**Reading a Nanobody Interface on a PLAT Domain, Change by Change**

The most distinctive feature of this site is a lysine at the edge of a greasy strand surface, where a binder can offer it both a flat hydrophobic face and a negative charge. The target is a PLAT domain-containing protein from Synergistaceae, and the binder is a nanobody. Every structure and every binding outcome here is a computer prediction; nothing was measured.

Target sequence: MILEKDLIFCEGKELSGGDAATDVIDLVKGGDAIGDEMYFVGVCSAAGAGGTSAVFSLETSDASDFSTKKALYRSDEVTLAELTAGKKLFAVRVPRGCKRYLRGYIDVTGTFTAGKVDMFLVEGDHHSYEDL

Starting nanobody sequence: QVQLQESGGGLVQAGGSLRLSCAASGSTSSIFLDGWYRQAPGKQRELLASITSRGKTYYADSVKDRFTISRDNAKNTVYLQINSLKPEDTAVYYCNSFVLSSEYGPHDYWGQGTQVTVSS

Computed backbone of the complex, before any changes:
Amino acid sequence: MILEKDLIFCEGKELSGGDAATDVIDLVKGGDAIGDEMYFVGVCSAAGAGGTSAVFSLETSDASDFSTKKALYRSDEVTLAELTAGKKLFAVRVPRGCKRYLRGYIDVTGTFTAGKVDMFLVEGDHHSYEDL
Amino acid sequence: QVQLQESGGGLVQAGGSLRLSCAASGSTSSIFLDGWYRQAPGKQRELLASITSRGKTYYADSVKDRFTISRDNAKNTVYLQINSLKPEDTAVYYCNSFVLSSEYGPHDYWGQGTQVTVSS
């Protein structure tokens, strides 16, 4: 069972820091800890400035230091114009193949002087759970 | 399917306040992110504030000291308190709900809009 705090990769992560990994979520049991309708979601938490764009990835690894990693998802390019506070940047169902550890990764283009993102897992609507 | 209905708009003098409401109905359990937007004549629709299902709020810099977004989960209603109104706040205000549904996937729903007119 994933605790509520264990669903957060980052809050207020600064784009001015350049290319960077987020905090790591430890699934313990790997893919078995992810429900059928789990989503990887990014929201702009402060408007971007200075840079050109960013790409957001979901990565997985058997090693907590991500020495052996695979990308499960890579977003479309999110432009500077799209980096406005409160805007959903991406939302994707978590793919199969999760290993024990998950993290987000941010690749930036250009040099950001402002901009923050929140990235996390969100459980979607469980059809059977709500309808029963 | 989610249906959204805005209310609470109207004519108000500069310096006044309004509370806008966005009542959601239908399959509302999957709403992840609610937002308030506005669009003035001849301008693009702009995001003002949003609130996640977990209660985290976000504000555009232009309004963050005057506007407050909140949610009443029991009523499936999102509010926008708009204070210290200026003539430049005159616009149609729209609510939006972003839903993560197993049946339809990620999807946005929009209300019809409510007019706010601020007189000087």

Numbering runs straight along each chain as shown. The lysine is the target's K88. Beside it lie the target's V41, V43, A91, F120 and V122, ringed by acidic E4, E11, E37, D118 and D125. In the starting nanobody, F32 of CDR1 covers the valines and F120, while F98 and D108 of CDR3 address K88. In CDR2, Y58 rests on V43, S45 and G86 and hydrogen-bonds to D118, R54 pairs with E4, and K56 pairs with E11 and D118. L100 of CDR3 sits against Y39 and V122.

The first round combines S30->K in CDR1 with F98->V, L100->I and D108->Y in CDR3. S30 hydrogen-bonds to the target's D125, F98 covers K88 and A91, L100 fills the spot by Y39 and V122, and D108 forms a salt bridge with K88. Binding to the target is what is examined for this variant, and the predicted result is a large loss relative to the best design so far, which stays as it was. The model finds no reliable placement for the variant. One likely factor is that tyrosine cannot supply the negative charge that D108 offers K88.

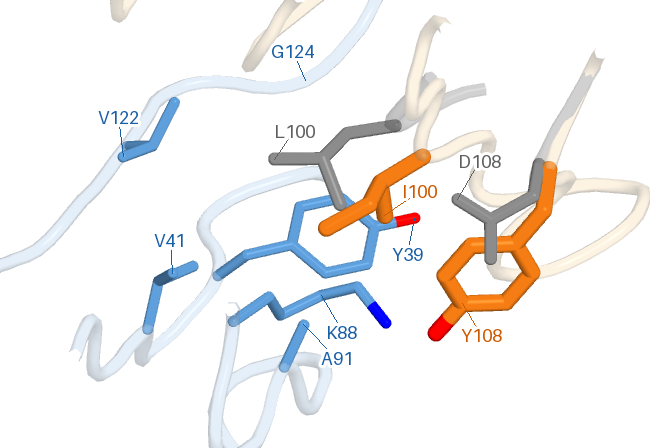
L100->I and D108->Y near the target's Y39, K88 and V122, laid onto the earlier design's pose, with the old side chains gray, the new ones orange and the target's residues blue. These views use one predicted model apiece and draw its polar contacts as dashes; the text counts only contacts that most of the models share.

The next round pairs S29->K in CDR1 with Y58->Q in CDR2. S29 only grazes the target's D125, whereas Y58 contacts V43, S45 and G86 and hydrogen-bonds to D118. The variant is thought to leave this binder far less able to bind the target, so neither change is kept. K29 now leans on S128, and Q58 keeps S45 and G86 but loses V43 and D118. Glutamine has no aromatic ring, which probably costs hydrophobic cover.

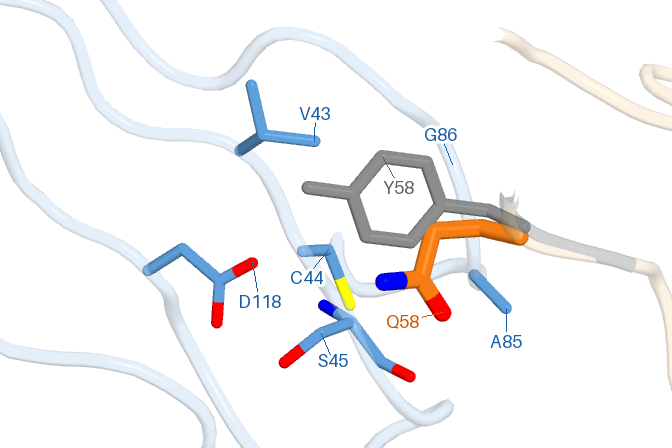
Y58->Q beside the target's V43, S45, G86 and D118.

Now L33->W in CDR1 comes with S101->G in CDR3. L33 lightly touches the target's G86 and K88, and S101 does the same to Y39 and D125. The double mutant should bind the target more avidly than the best design so far, by prediction, and both changes are carried forward. W33 hydrogen-bonds to the backbone of G86 and lies against K88, while G101 makes only slight contact with Y39 and G124. The larger aromatic side chain is a plausible source of the gain, though the two changes are not separated.

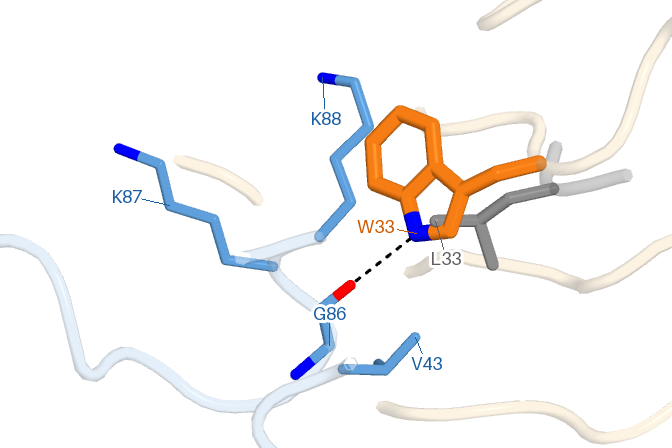
L33->W beside the target's V43, G86 and K88.

The following round joins Y58->W in CDR2 to P106->I in CDR3. Y58 has the contacts already described, and P106 rests on the target's Y39 and A91. Looking at this pair, the predicted binding verdict is strongly unfavorable, and the best design so far is unchanged. No dependable pose emerges. Tryptophan is bulkier than tyrosine and lacks its hydroxyl, so it may fit poorly here, but the isoleucine could also contribute.

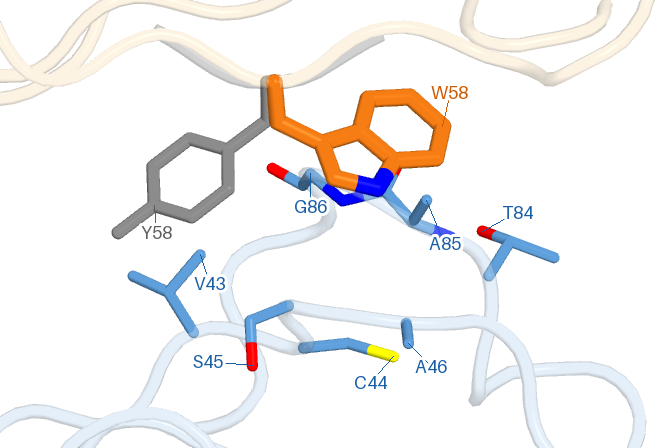
Y58->W near the target's V43, S45 and G86, laid onto the earlier design's pose.

Four changes come next: F32->W in CDR1, and F98->L, G101->S and S102->R in CDR3. F32 covers the target's V41, V43, F120 and V122; F98 covers K88 and A91; G101 grazes Y39 and G124; S102 has no lasting contact. Set against the best design so far, the variant is predicted to be better, and all four changes are carried forward. W32 now lies on V41, V43, K88 and A91, L98 keeps K88, and the backbone of S101 hydrogen-bonds to Y39 and R93. R102 forms a salt bridge with E37, and its backbone bonds to R93. Elsewhere T52 gains F120, while D108 loses its salt bridge with K88. The new opposite-charge pair at E37 may help, but the credit is shared.

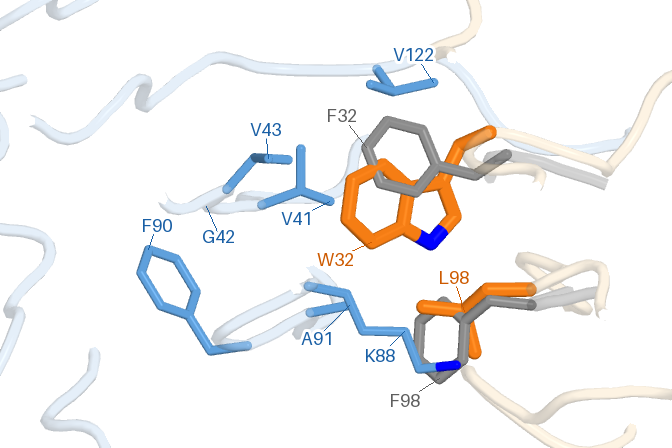
F32->W and F98->L over the target's V41, V43, K88, A91 and V122.

Y58->W returns in the next round, this time with R102->Q in CDR3. Y58 still holds V43, S45, G86 and D118 on the target, and R102 holds E37 and R93. Under this pair, the affinity of this binder is predicted to move sharply downward, and neither change is kept. W58 retains only G86. Q102 stays against E37 and keeps the backbone bond to R93, but the salt bridge is gone. D108 regains K88, W32 trades K88 and A91 for V122, and R54 loses I8. Neutral glutamine cannot replace arginine's charge, though W58 may matter as much.

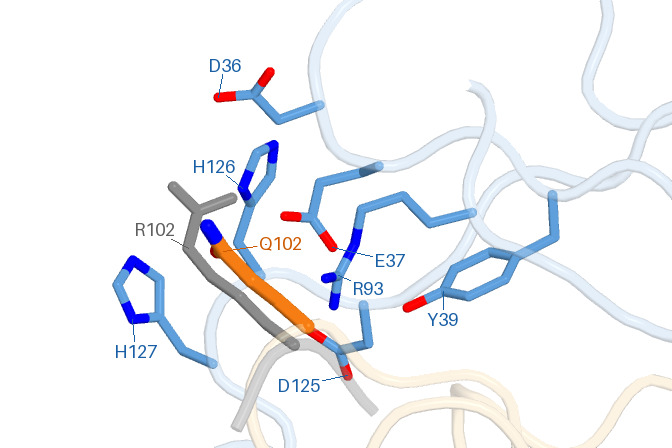
R102->Q near the target's E37, Y39 and R93.

T52->A in CDR2 is then tried with D108->N in CDR3. T52 touches the target's F120, and D108 has no lasting contact in this design. Binding to the target is what is examined for the pair, and the predicted result is a large loss relative to the best design so far, which stands. A52 touches nothing lasting, N108 gains a hydrogen bond to K88, W32 loses A91 and R54 loses I8. Alanine's smaller side chain may explain the lost F120 contact, but these contacts do not fully explain so large a drop.

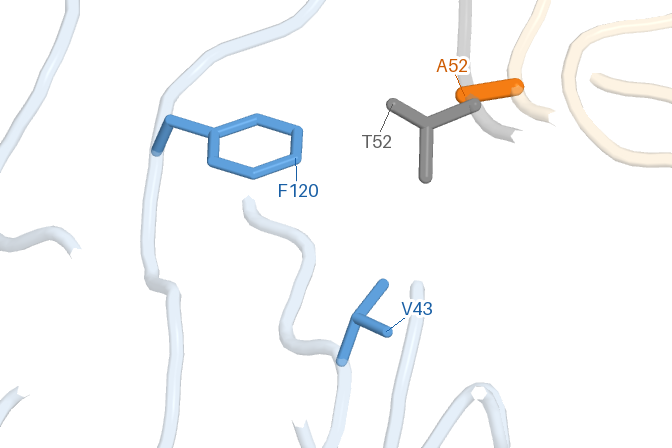
T52->A beside the target's V43 and F120.

The next set is Y58->D in CDR2 with L98->N, S101->G and R102->L in CDR3. On the target, Y58 holds V43, S45, G86 and D118, L98 covers K88, S101 bonds through its backbone to Y39 and R93, and R102 pairs with E37. The variant is thought to leave this binder far less able to bind the target, and nothing is kept. The nanobody settles in a different pose: D58 pairs with K116, N98 meets G86, the backbone of G101 bonds to K88, and L102 rests on Y39. Aspartate and asparagine give up hydrophobic surface, which may favor the shift.

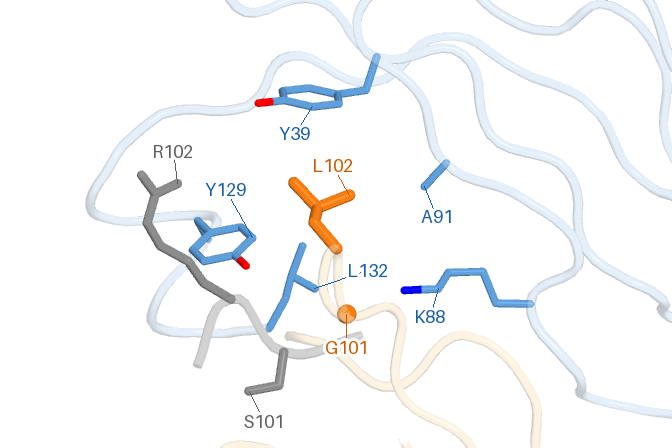
R102->L and S101->G near the target's Y39, K88 and A91, with the old binder laid onto the new pose.

R54->N, Y58->I and Y59->W in CDR2 now join L100->R in CDR3. R54 lies against the target's I8 and F120, Y58 makes its usual contacts, Y59 skims A85, and L100 sits on Y39 and V122. The quadruple mutant should bind the target far less avidly than the best design so far, according to the prediction, and it is set aside. No trustworthy pose is found. Arginine at 100 would bring a charge to a largely hydrophobic spot, a likely burden among several.

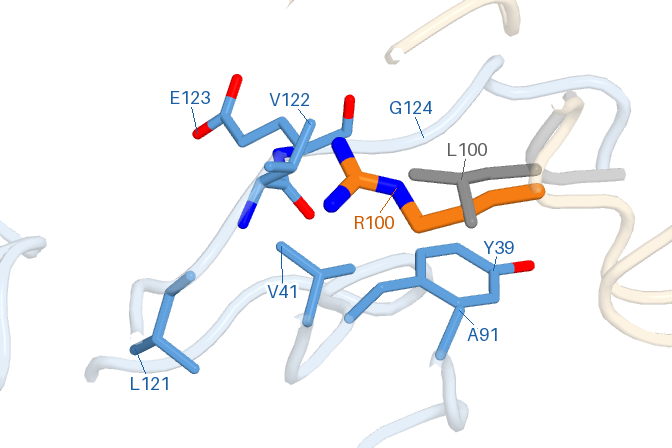
L100->R near the target's Y39, V41, A91 and V122, laid onto the earlier design's pose.

Another four-part round, all in CDR3, holds N96->K, L98->I, G105->P and D108->Y. N96 hydrogen-bonds to the target's K88, L98 covers the same lysine, G105 skims R93, and D108 has no lasting contact. Looking at the set, the predicted binding verdict is strongly unfavorable, and the best design so far remains. The model settles on no clear arrangement. K96 would place a positive charge near K88, so repulsion is a reasonable suspect.

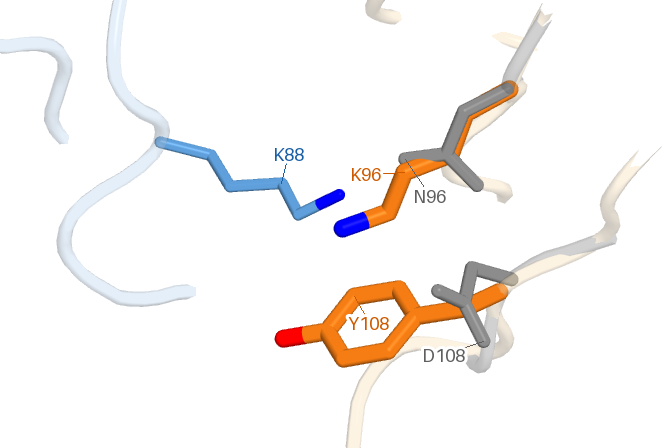
N96->K and D108->Y near the target's K88, laid onto the earlier design's pose.

S53->R in CDR2 is next combined with L100->F in CDR3. S53 just reaches the target's V122, and L100 rests on Y39 and V122. Set against the best design so far, the variant is predicted to be far worse, and neither change is kept. F100 actually touches more, covering Y39, V41, A91 and V122, while R53 merely grazes E123. Yet W32 loses V43, and both T52 and R54 lose F120. The larger phenylalanine may crowd its neighbors.

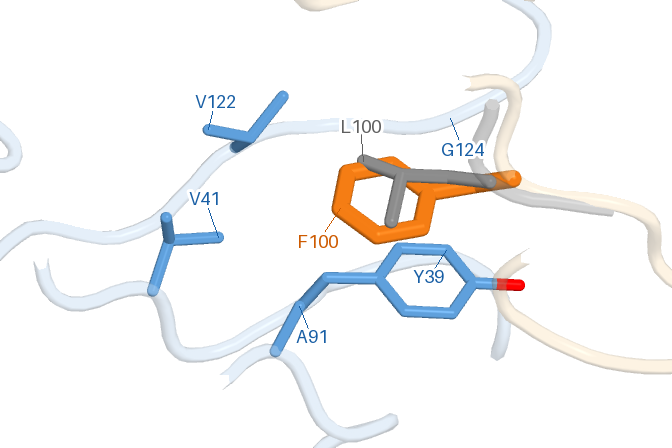
L100->F among the target's Y39, V41, A91 and V122.

N96->Y and S101->I, both in CDR3, form the next pair. N96 hydrogen-bonds to the target's K88, and the backbone of S101 bonds to Y39 and R93. Under these changes, the affinity of this binder is predicted to move sharply downward, so both are dropped. No firm pose results. Both new side chains are much larger than the old ones, and crowding is a possible cause.

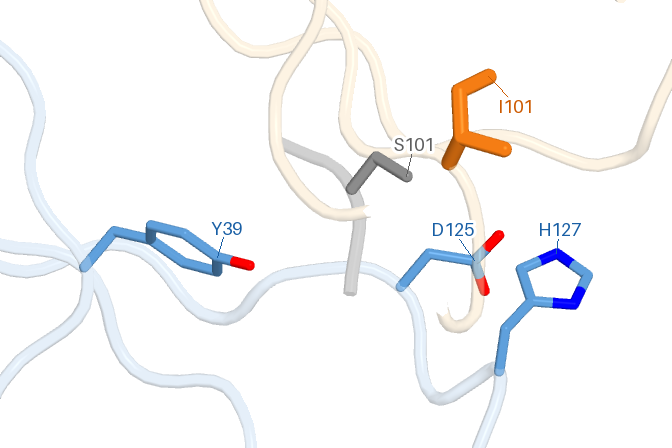
S101->I near the target's Y39 and D125, laid onto the earlier design's pose.

L100->F comes back with D108->H, again in CDR3. L100 holds the target's Y39 and V122, while D108 has no lasting contact. Binding to the target is what is examined for this pair, and the predicted result is a large loss relative to the best design so far, which is retained. The placement is unreliable. As before, phenylalanine may be too large for leucine's spot, though histidine also removes a negative charge near K88.

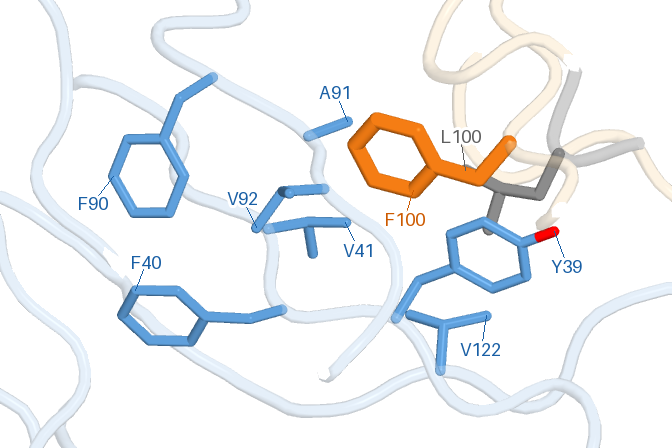
L100->F near the target's Y39, V41, A91 and V122, laid onto the earlier design's pose.

The following round changes Y58->D and Y59->S in CDR2, and L100->V and R102->Y in CDR3. On the target, Y58 holds V43, S45, G86 and D118, Y59 skims A85, L100 holds Y39 and V122, and R102 pairs with E37. The variant is thought to leave this binder far less able to bind the target, and none of it is kept. The pose cannot be trusted. D58 would bring a negative charge toward D118, a plausible part of the problem.

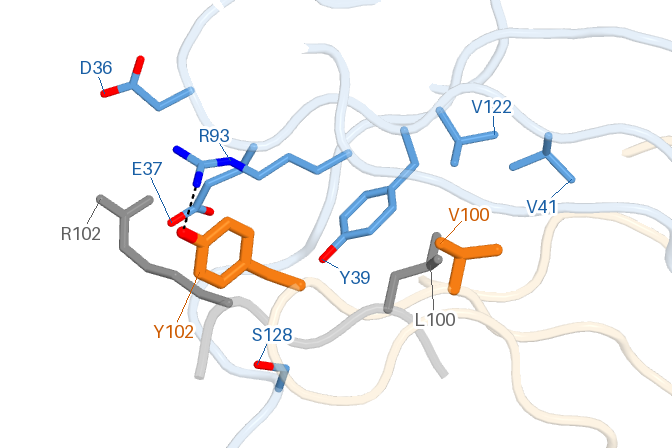
R102->Y and L100->V near the target's E37, Y39, R93 and V122.

Two CDR1 changes follow, W33->L and D34->T. W33 hydrogen-bonds to the backbone of the target's G86 and covers K88; D34 has no lasting contact. The double mutant should bind the target more avidly than the best design so far, by prediction, and both changes are carried forward. L33 still covers K88, and T34 touches nothing lasting. W32 gains D6, including a hydrogen bond, and V122, but gives up K88 and A91, while T52 loses F120. The smaller leucine may leave W32 room to shift, though T34 could also play a part.

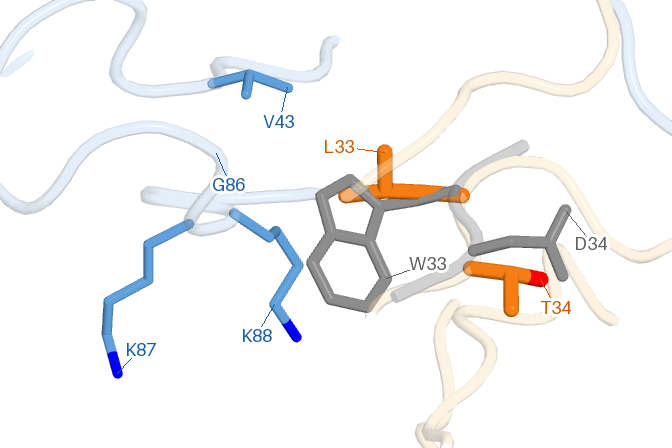
W33->L and D34->T near the target's G86, K87 and K88.

R102->I is paired with P106->S in CDR3. R102 pairs with the target's E37 and bonds through its backbone to R93; P106 rests on Y39, A91 and V92. Looking at this pair, the predicted binding verdict is neutral, and the best design so far is kept. I102 spreads over E37, R93, G124, D125 and H126, with backbone bonds to R93 and D125. S106 bonds to Y39 through its backbone and to the backbone of A91 through its side chain. The wider hydrophobic contact may offset the lost salt bridge.

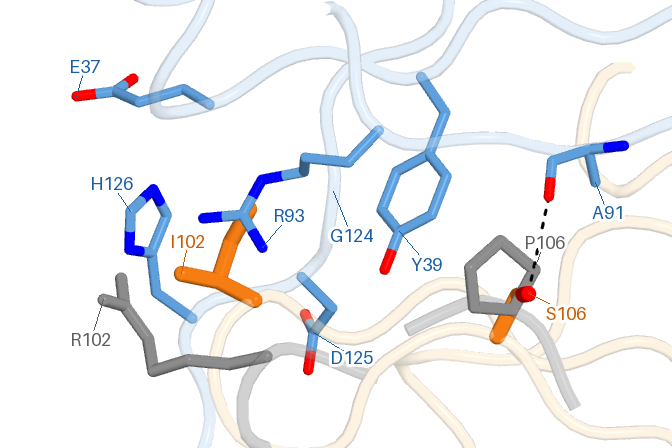
R102->I and P106->S near the target's E37, Y39, A91, R93 and D125.

A further round combines W32->F in CDR1, R54->N in CDR2, and L98->F and D108->E in CDR3. W32 holds the target's D6, V41, V43, F120 and V122; R54 pairs with D6 and reaches E4 and K5; L98 covers K88; D108 again pairs with K88. Set against the best design so far, the variant is predicted to be worse, and no change is kept. F32 keeps only V41 and adds K88, N54 and E108 make no lasting contact, F98 stays on K88, and P106 loses V92. Neutral asparagine cannot form arginine's salt bridge, a likely share of the loss.

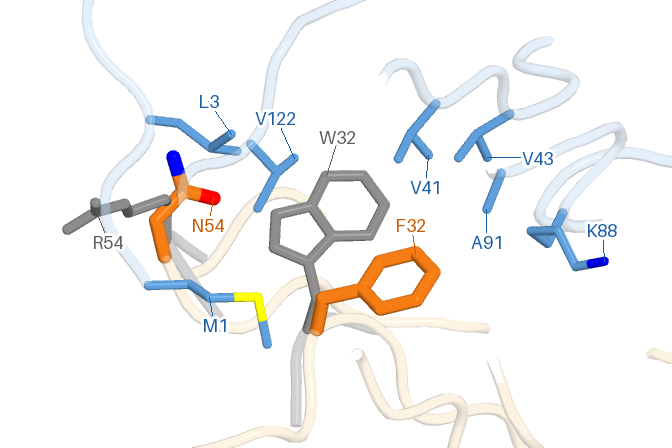
W32->F and R54->N near the target's L3, V41, V43, K88 and V122.

The best design overall is therefore the one carrying W33->L and D34->T. Against the start it differs by F32->W, D34->T, F98->L and S102->R, since positions 33 and 101 have returned to their original residues. Its predicted binding is far better than the start's.

Final nanobody sequence: QVQLQESGGGLVQAGGSLRLSCAASGSTSSIWLTGWYRQAPGKQRELLASITSRGKTYYADSVKDRFTISRDNAKNTVYLQINSLKPEDTAVYYCNSLVLSREYGPHDYWGQGTQVTVSS

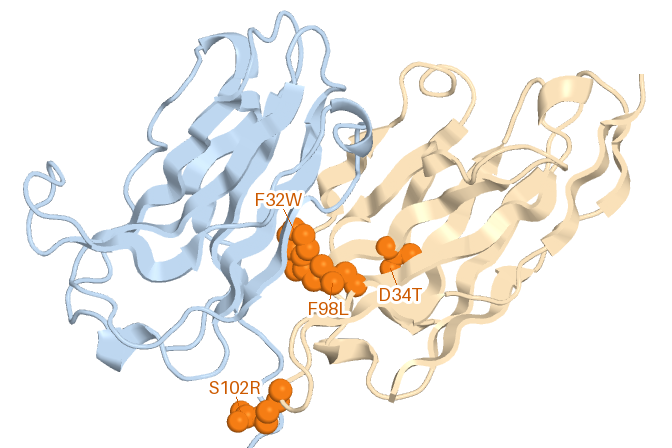
The whole final complex, target pale blue and binder pale orange, with the side chains that differ from the start as orange spheres.

The predictions favor a binder that covers the target's valine strands and answers its charged rim. Position 58 wants tyrosine: Q, W, D and I all appear in much weaker variants, though never alone. Position 100 favors leucine, as I, R, F and V all fare badly in company. At position 32 a broad aromatic suits V41, V43 and V122, with tryptophan favored over phenylalanine. Position 98 favors leucine over K88, and N96 is best left alone. Position 33 depends on its surroundings, since tryptophan and then leucine each belong to an improved design.

For charge, the predictions favor arginine at 54 near E4 and D6, lysine at 56 opposite E11 and D118, and aspartate at 108 facing K88, though one improvement came while that last salt bridge was absent. Arginine at 102 suits E37, but isoleucine, tried with P106->S, is predicted to do equally well. What to avoid is a positive charge at 96 near K88, a charge at 100, and any trade of Y58 for a new contact elsewhere. More contacts at one position do not guarantee a better design, as F100 shows.